User: The target is an SDR family NAD(P)-dependent oxidoreductase from Paraburkholderia.

Target sequence: MSTKVAIVTGASQGIGRSTAIRLARDFPSIVLVARNREKLEETAVEVKHAGAEALVLDVDLSIPDAARNVVDQTLARFGRIDAVLNIAGAVPQIDVLDMTDEQWDSGLALKLHGARRLTVAAWPSLKASSGSVVLMSGNSALFPKAPYAAVGTINAAIVALAKAFSDRGIADGVQVNSVLPGAVMTGRRRGQIRVSPSRLMRT

Starting binder: MSEEIIFEIELELPDGRRVEVTVIYDPESDSPTIYPPIAPEVPLDIDIAANLLALIVGDREGFRRRLKEEAERELGRRR

Computed backbone of the complex, before any changes:
């Protein structure tokens, strides 16, 4: 019988909500993290209908203590962490010349630092369980434009961070993946991916 | 020399759908960046995304084995 525990951030809506509900088939315990408690409770109903236990944690991951709080409550309730899915993050689309320090700080605090802090805080438990981490990014990491500077920059930083965690994960048995939802990966768009590293690295 | 490689892989999602994803893979850090195939704002994008994430964390051994097999094939084509 599985005892696996997954933490899903951004679980009140969108991909995070749908993922939490789908994971209930594979993980008997799902921890739901977002700011909006009412919407999280709605997700929790669906998770329970799918056969899993749900723990609702209405926290703001932009606050430095929040990640530790999430991990501590998860361990207190379920005793282990097998997966962390870092999906949370709304980053405003603001022109690169118009961004204020507050807008930069807000985007960094939630999406980048929230994911970083949660992954770091969970790492000992993930190591113990041979667990898995997902860091959500976005296609603006590859195709940054002036109106998307904050989101593009933060998404690029997340890809780099995922590589660093994955490198450490080799020794620790923790698997790390980054996923770029909303990427335009149709056959018509494949040739537009700016990353062609094998050719560049060969020269 | 750390070189990222790019390849496509067909995955069978937990709901039985087969989807092609694009992967940019750094073999030195064992780090895949995974691009779902779907253009924006299609309800199927959310459902495909949820099932892809479930595959990644729910079948971590099988997912990575399949990914590494394709990465090896791609490197072999370049040698």

Advisor: Every structure and outcome here is computed, with nothing measured in a lab.

User: The first step is E3L with N51D. Binder Glu3 touches target Met201, and helical Asn51 hydrogen-bonds to target Arg22. Is this a gain-of-affinity pair?

Advisor: No, predicted affinity falls, so the starting design remains the current lead. The binder shifts and Leu3 finds no steady partner. Asp51 and binder Asp47 both form salt bridges with target Arg22, apparently without making up the difference.

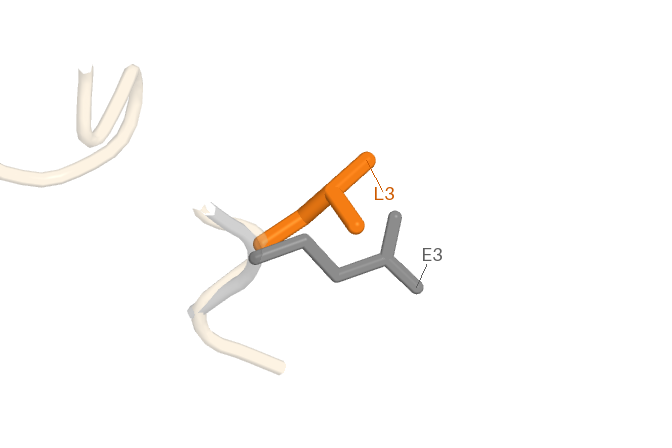
E3L, with the old binder overlaid on the new pose and no target residue near enough to draw; close-ups show old side chains gray, new ones orange and target residues blue. Here and below, any dashes link polar atoms that lie close in one sampled model; the discussion ignores those that don't recur across predictions.

User: Next come V57W and R60Q. Helical Val57 nestles against target Phe27, Ala83, Leu85 and Ser132, while Arg60 hydrogen-bonds to the target backbone at Ser130, Gly131 and Gly173. Would the binder lose grip?

Advisor: Yes, its predicted grip loosens drastically, and no reliable placement emerges. Tryptophan may overfill valine's pocket, and glutamine probably cannot match arginine's reach.

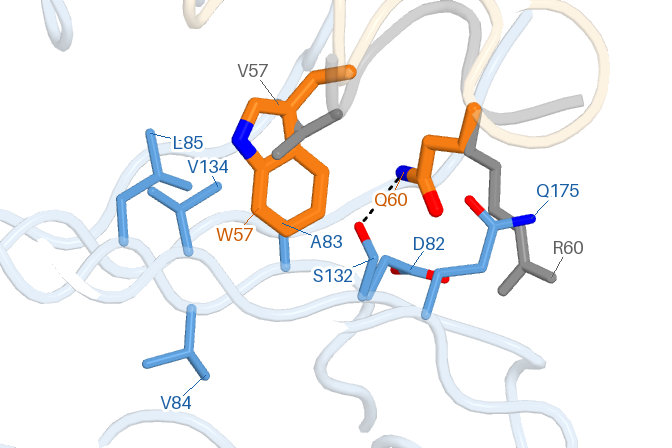
V57W and R60Q, with target Ala83, Leu85, Ser132 and Gln175.

User: Loop residue Glu4 forms a salt bridge with target Lys163, and Asn51 hydrogen-bonds to target Arg22. What is the net effect of E4T with N51S?

Advisor: A net loss in predicted binding. Ser51 keeps a hydrogen bond to that arginine, but uncharged Thr4 loses the bridge, and binder Ser29 and Asp30 lose backbone bonds to the target. Either replacement could be responsible.

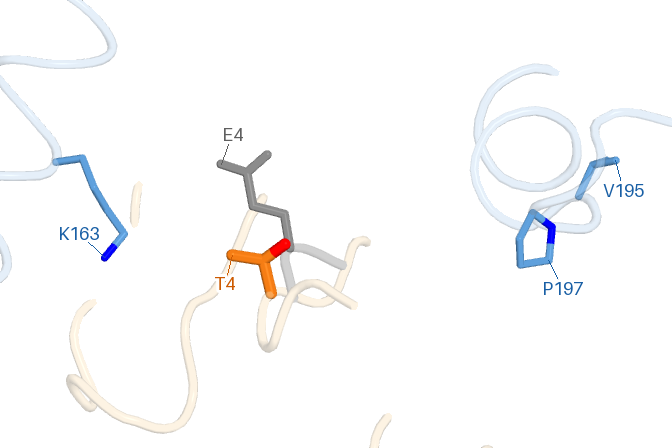
E4T, with target Lys163, Val195 and Pro197.

User: Ser29, in a loop, makes backbone hydrogen bonds with target Ser166 and Asp167. Does S29P strengthen binding when N51H also changes the partner of target Arg22?

Advisor: No, modelled binding weakens. The binder shifts, Pro29 rests on target Ile170 without those bonds, and His51 only grazes the arginine. Proline's rigid backbone may disturb the following strand, where binder Pro32 loses its pairing with target Ser178.

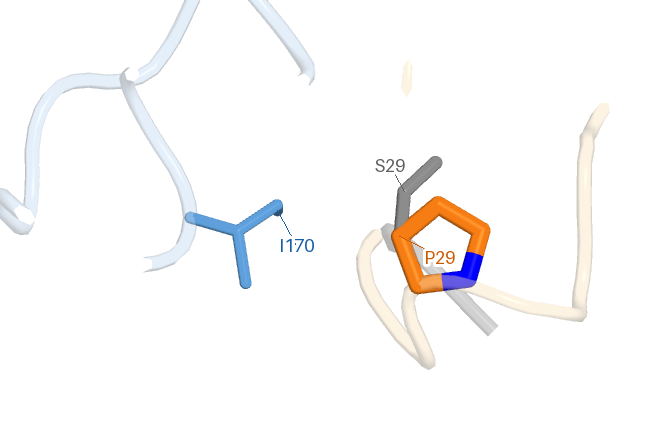
S29P near target Ile170, with the old binder overlaid on the new pose.

User: In that third strand, Asp30 touches target Ile170 and bonds to Ser166 through backbone, while Pro32 lies against target Asn177. Does D30S with P32S improve binding, or is it a liability?

Advisor: Neither; it is predicted to be about neutral and is not kept. Ser30 gives up its old contacts, but Ser32 hydrogen-bonds to target Asn177 and binder Ser31 to target Ser166, which may compensate.

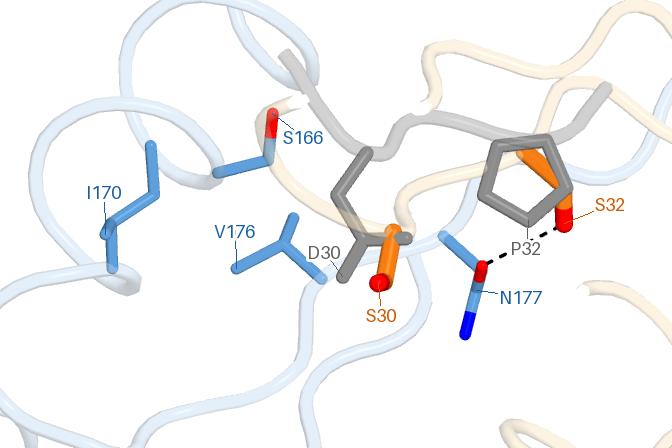
P32S and D30S, with target Ser166, Ile170 and Asn177.

User: Ile56, in the first helix, leans on target Asn177, and Arg64, in the second, hydrogen-bonds to target Val176 and Asn177. After I56H and R64S, is binding more or less avid?

Advisor: Far less avid, the prediction suggests. His56 touches target Val134, Asn177 and Val179, but Ser64 bonds only to target Gln175, and binder Leu53 loses some packing. Serine is probably too short for arginine's job, and histidine may crowd the site.

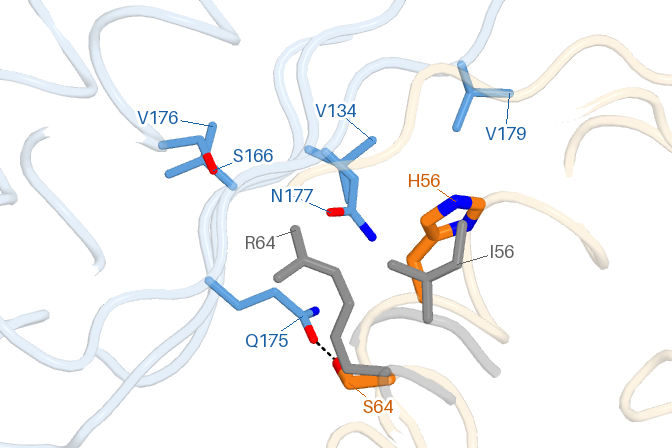
I56H and R64S, with target Val134, Gln175, Val176 and Asn177.

User: Ser2 has no steady partner, while Tyr35, in the third strand, covers target Leu142, Leu180, Ala183 and Met185. Does S2Y with Y35P gain affinity?

Advisor: No, it lowers predicted affinity. Tyr2 finds no partner either, and Pro35 merely brushes the two leucines. Losing the aromatic ring likely uncovers this hydrophobic patch, and proline suits strands poorly.

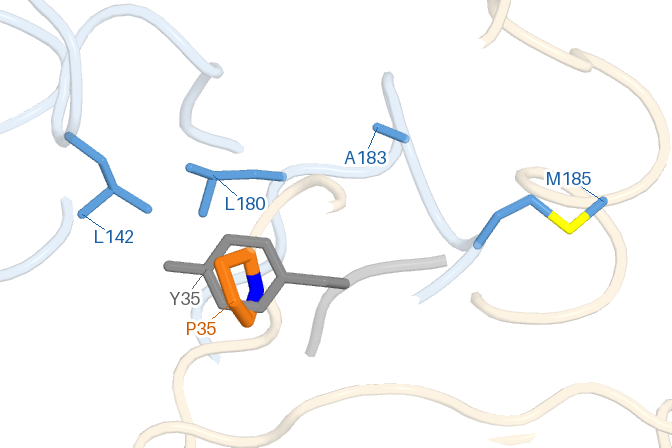
Y35P, with target Leu142, Leu180, Ala183 and Met185.

User: Loop residues Ile38 and Ala39 make no lasting target contact. With I38L and A39D, would the binder lose grip?

Advisor: No, its predicted grip tightens, and this becomes the current lead. The binder shifts, Leu38 lightly touches target Asn139 and Gly182, and Asp39 has no steady partner. These contacts do not explain the gain.

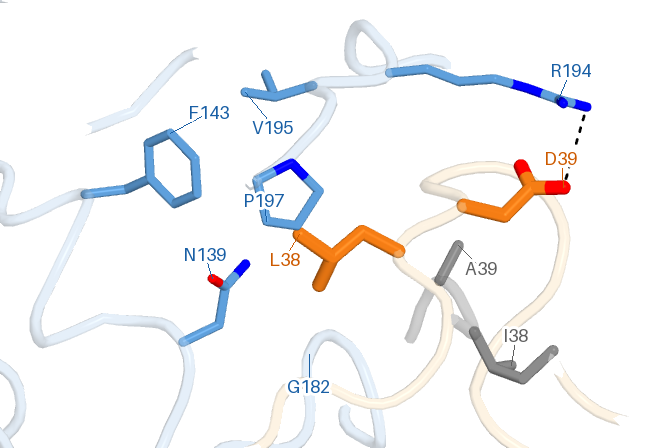
I38L and A39D near target Asn139 and Gly182, with the old binder overlaid on the new pose.

User: In the current lead, binder Thr22, in the second strand, has no steady partner, and Asp30 still meets target Ser166 and Ile170. What is the net effect of T22V with D30G?

Advisor: A large net loss in predicted binding. Val22 reaches target Met185, but Gly30 loses its contacts, and binder Ser31 and Ile34 shed packing. Since serine was tolerated at position 30, albeit alongside P32S, glycine's flexibility may be what unsettles the strand.

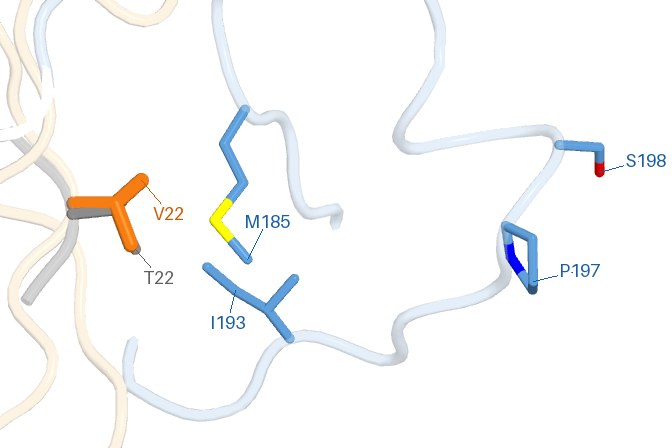
T22V, with target Met185, Ile193 and Pro197.

User: Helical Leu53 sits against target Thr19, Val134, Met136 and Val179. Does L53H, combined with D30G, strengthen binding?

Advisor: No, modelled binding is much weaker. His53 hydrogen-bonds to target Thr19 but puts a polar ring among hydrophobic side chains, probably at a cost. Gly30 again loses its contacts, so histidine's share is uncertain.

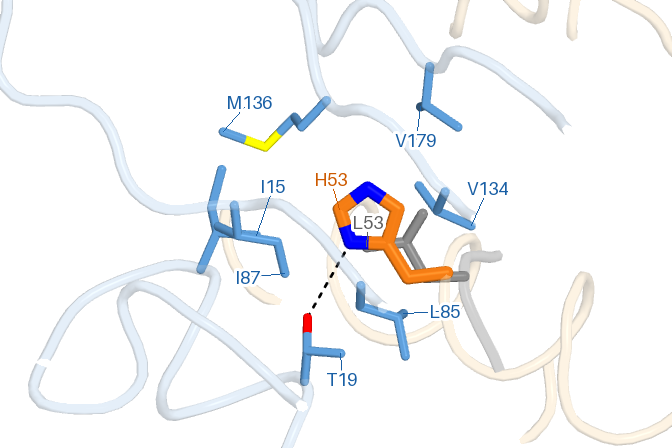
L53H, with target Thr19, Leu85, Met136 and Val179.

User: Loop residue Pro14 touches target Arg22, and Tyr35 now covers target Leu142 and Leu180. Is P14L with Y35L an improvement or a liability?

Advisor: Neither; predicted binding holds about level, and the current lead stays. Leu14 moves to target Arg25, while Leu35 keeps target Leu142, perhaps enough hydrophobic cover. Target Arg22 trades its hydrogen bond with binder Asn51 for a salt bridge with binder Asp47.

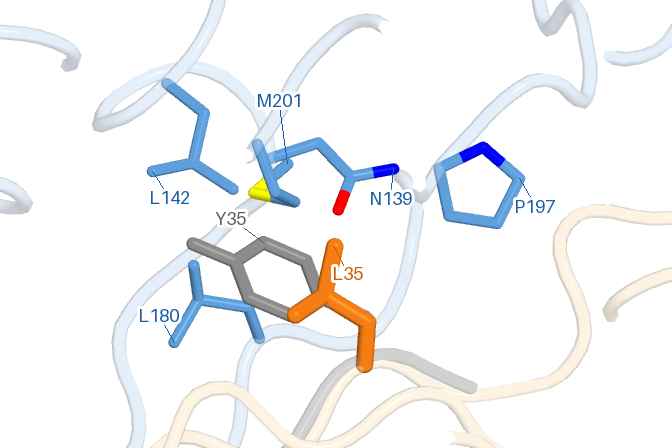
Y35L, with target Asn139, Leu142 and Leu180.

User: Ser29 contacts target Ser166 and Asp167, and loop residue Pro40 touches target Arg194. After S29Y and P40A, is binding more or less avid?

Advisor: Apparently neither; predicted binding looks unchanged, so neither is kept. Ala40 loses its contact, while Tyr29 lies against target Lys163 and Asp167. Unlike proline, it retains the backbone bond to target Ser166, which may be why it is tolerated.

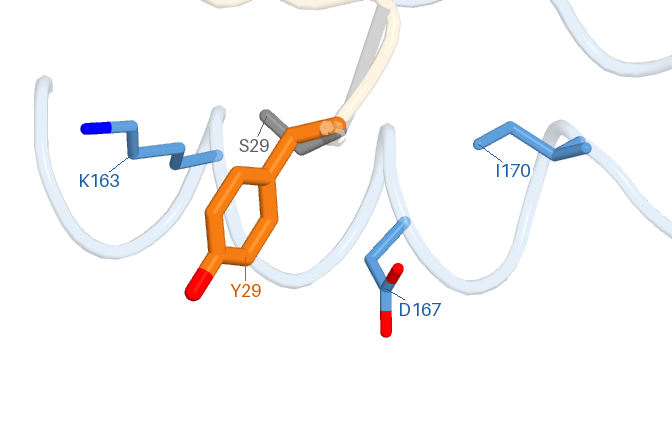
S29Y, with target Lys163, Asp167 and Ile170.

User: Ile6, in the first strand, has no steady partner, and Val57 fills the pocket by target Phe27 and Leu85. Is I6V with V57K a gain in affinity?

Advisor: No, predicted affinity drops steeply, with no trustworthy bound arrangement. Burying lysine's long, charged side chain is the likelier cause, echoing the step with tryptophan there.

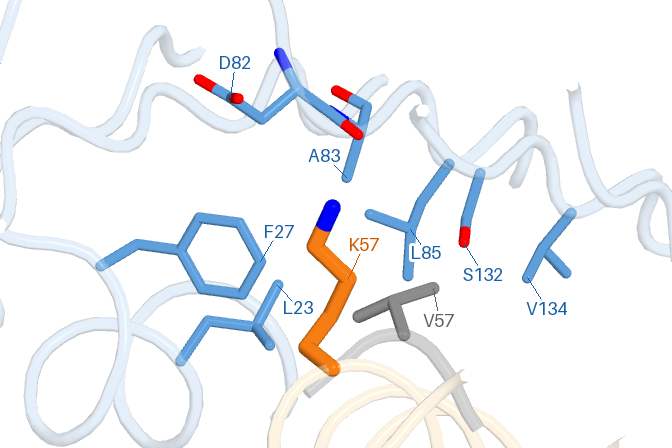
V57K overlaid on the earlier design's pose, with target Phe27, Ala83, Leu85 and Ser132.

User: Neither Ile6 nor Asp39 steadily touches the target. Would I6M with D39E loosen the grip?

Advisor: No, the predicted grip stays about the same, and the current lead stands. Met6 reaches target Ile193 and Val195, while Glu39 remains unpaired. This added packing seems to matter little.

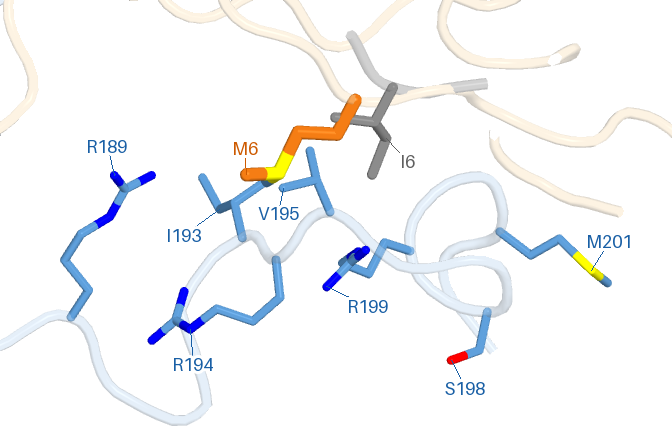
I6M, with target Ile193, Arg194 and Val195.

User: Tyr35 rests on target Leu142 and Leu180, and helical Asp47 has no steady partner. What is the net effect of Y35F with D47E?

Advisor: A net gain in predicted binding, making this the current lead. Phe35 keeps both leucines and adds target Asn139, while Glu47 stays unpaired. As the binder shifts, its Leu38 forms a backbone bond with target Gly182. Dropping the hydroxyl may seat the ring better, though neither replacement appears alone.

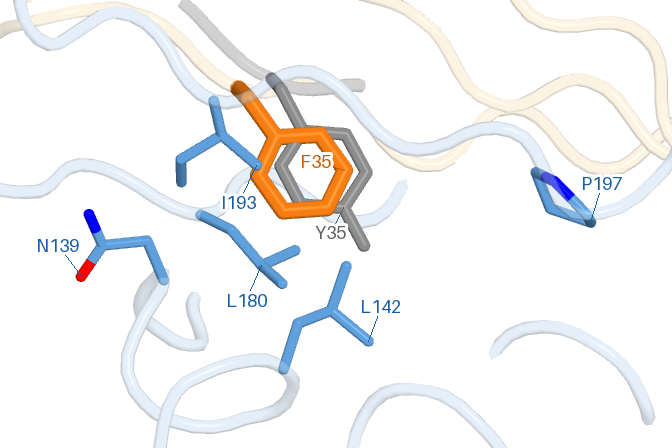
Y35F, with target Asn139, Leu142 and Leu180.

User: Which design is best overall, and what does this target want?

Advisor: That last one, carrying Y35F, I38L, A39D and D47E, is predicted to bind far better than the start.

Final binder: MSEEIIFEIELELPDGRRVEVTVIYDPESDSPTIFPPLDPEVPLDIEIAANLLALIVGDREGFRRRLKEEAERELGRRR

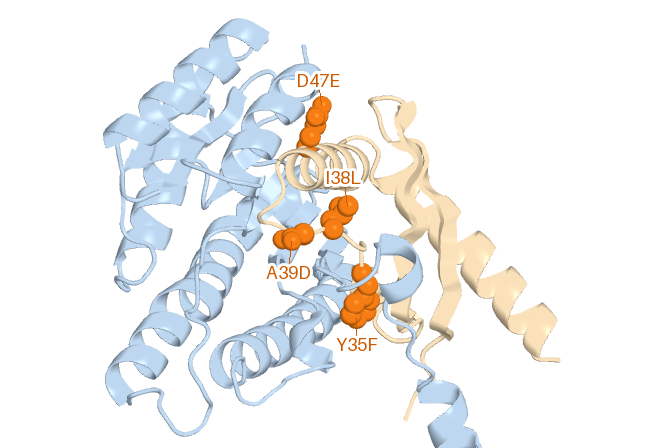
The whole final complex, with the target pale blue, the binder pale orange and side chains that differ from the start as orange spheres.

The predictions favor a binder strand whose Pro32 and Ile34 pair with the backbone of target Ser178 and Leu180. Position 35 suits a hydrophobic side chain, preferably phenylalanine, over target Leu142 and Leu180, followed by a loop with Leu38 and Asp39.

On the helices, they favor nonpolar Leu53 and Ile56, compact Val57 in the pocket by target Phe27, and long arginines at 60 and 64 that reach the target backbone. Binder Asn51 and Glu4 look worth keeping opposite target Arg22 and Lys163.

They disfavor bulk or charge at binder position 57, histidine at 53 or 56, glycine at 30, and proline at 29 or 35. Every step changes two residues, so each single-position preference remains an inference.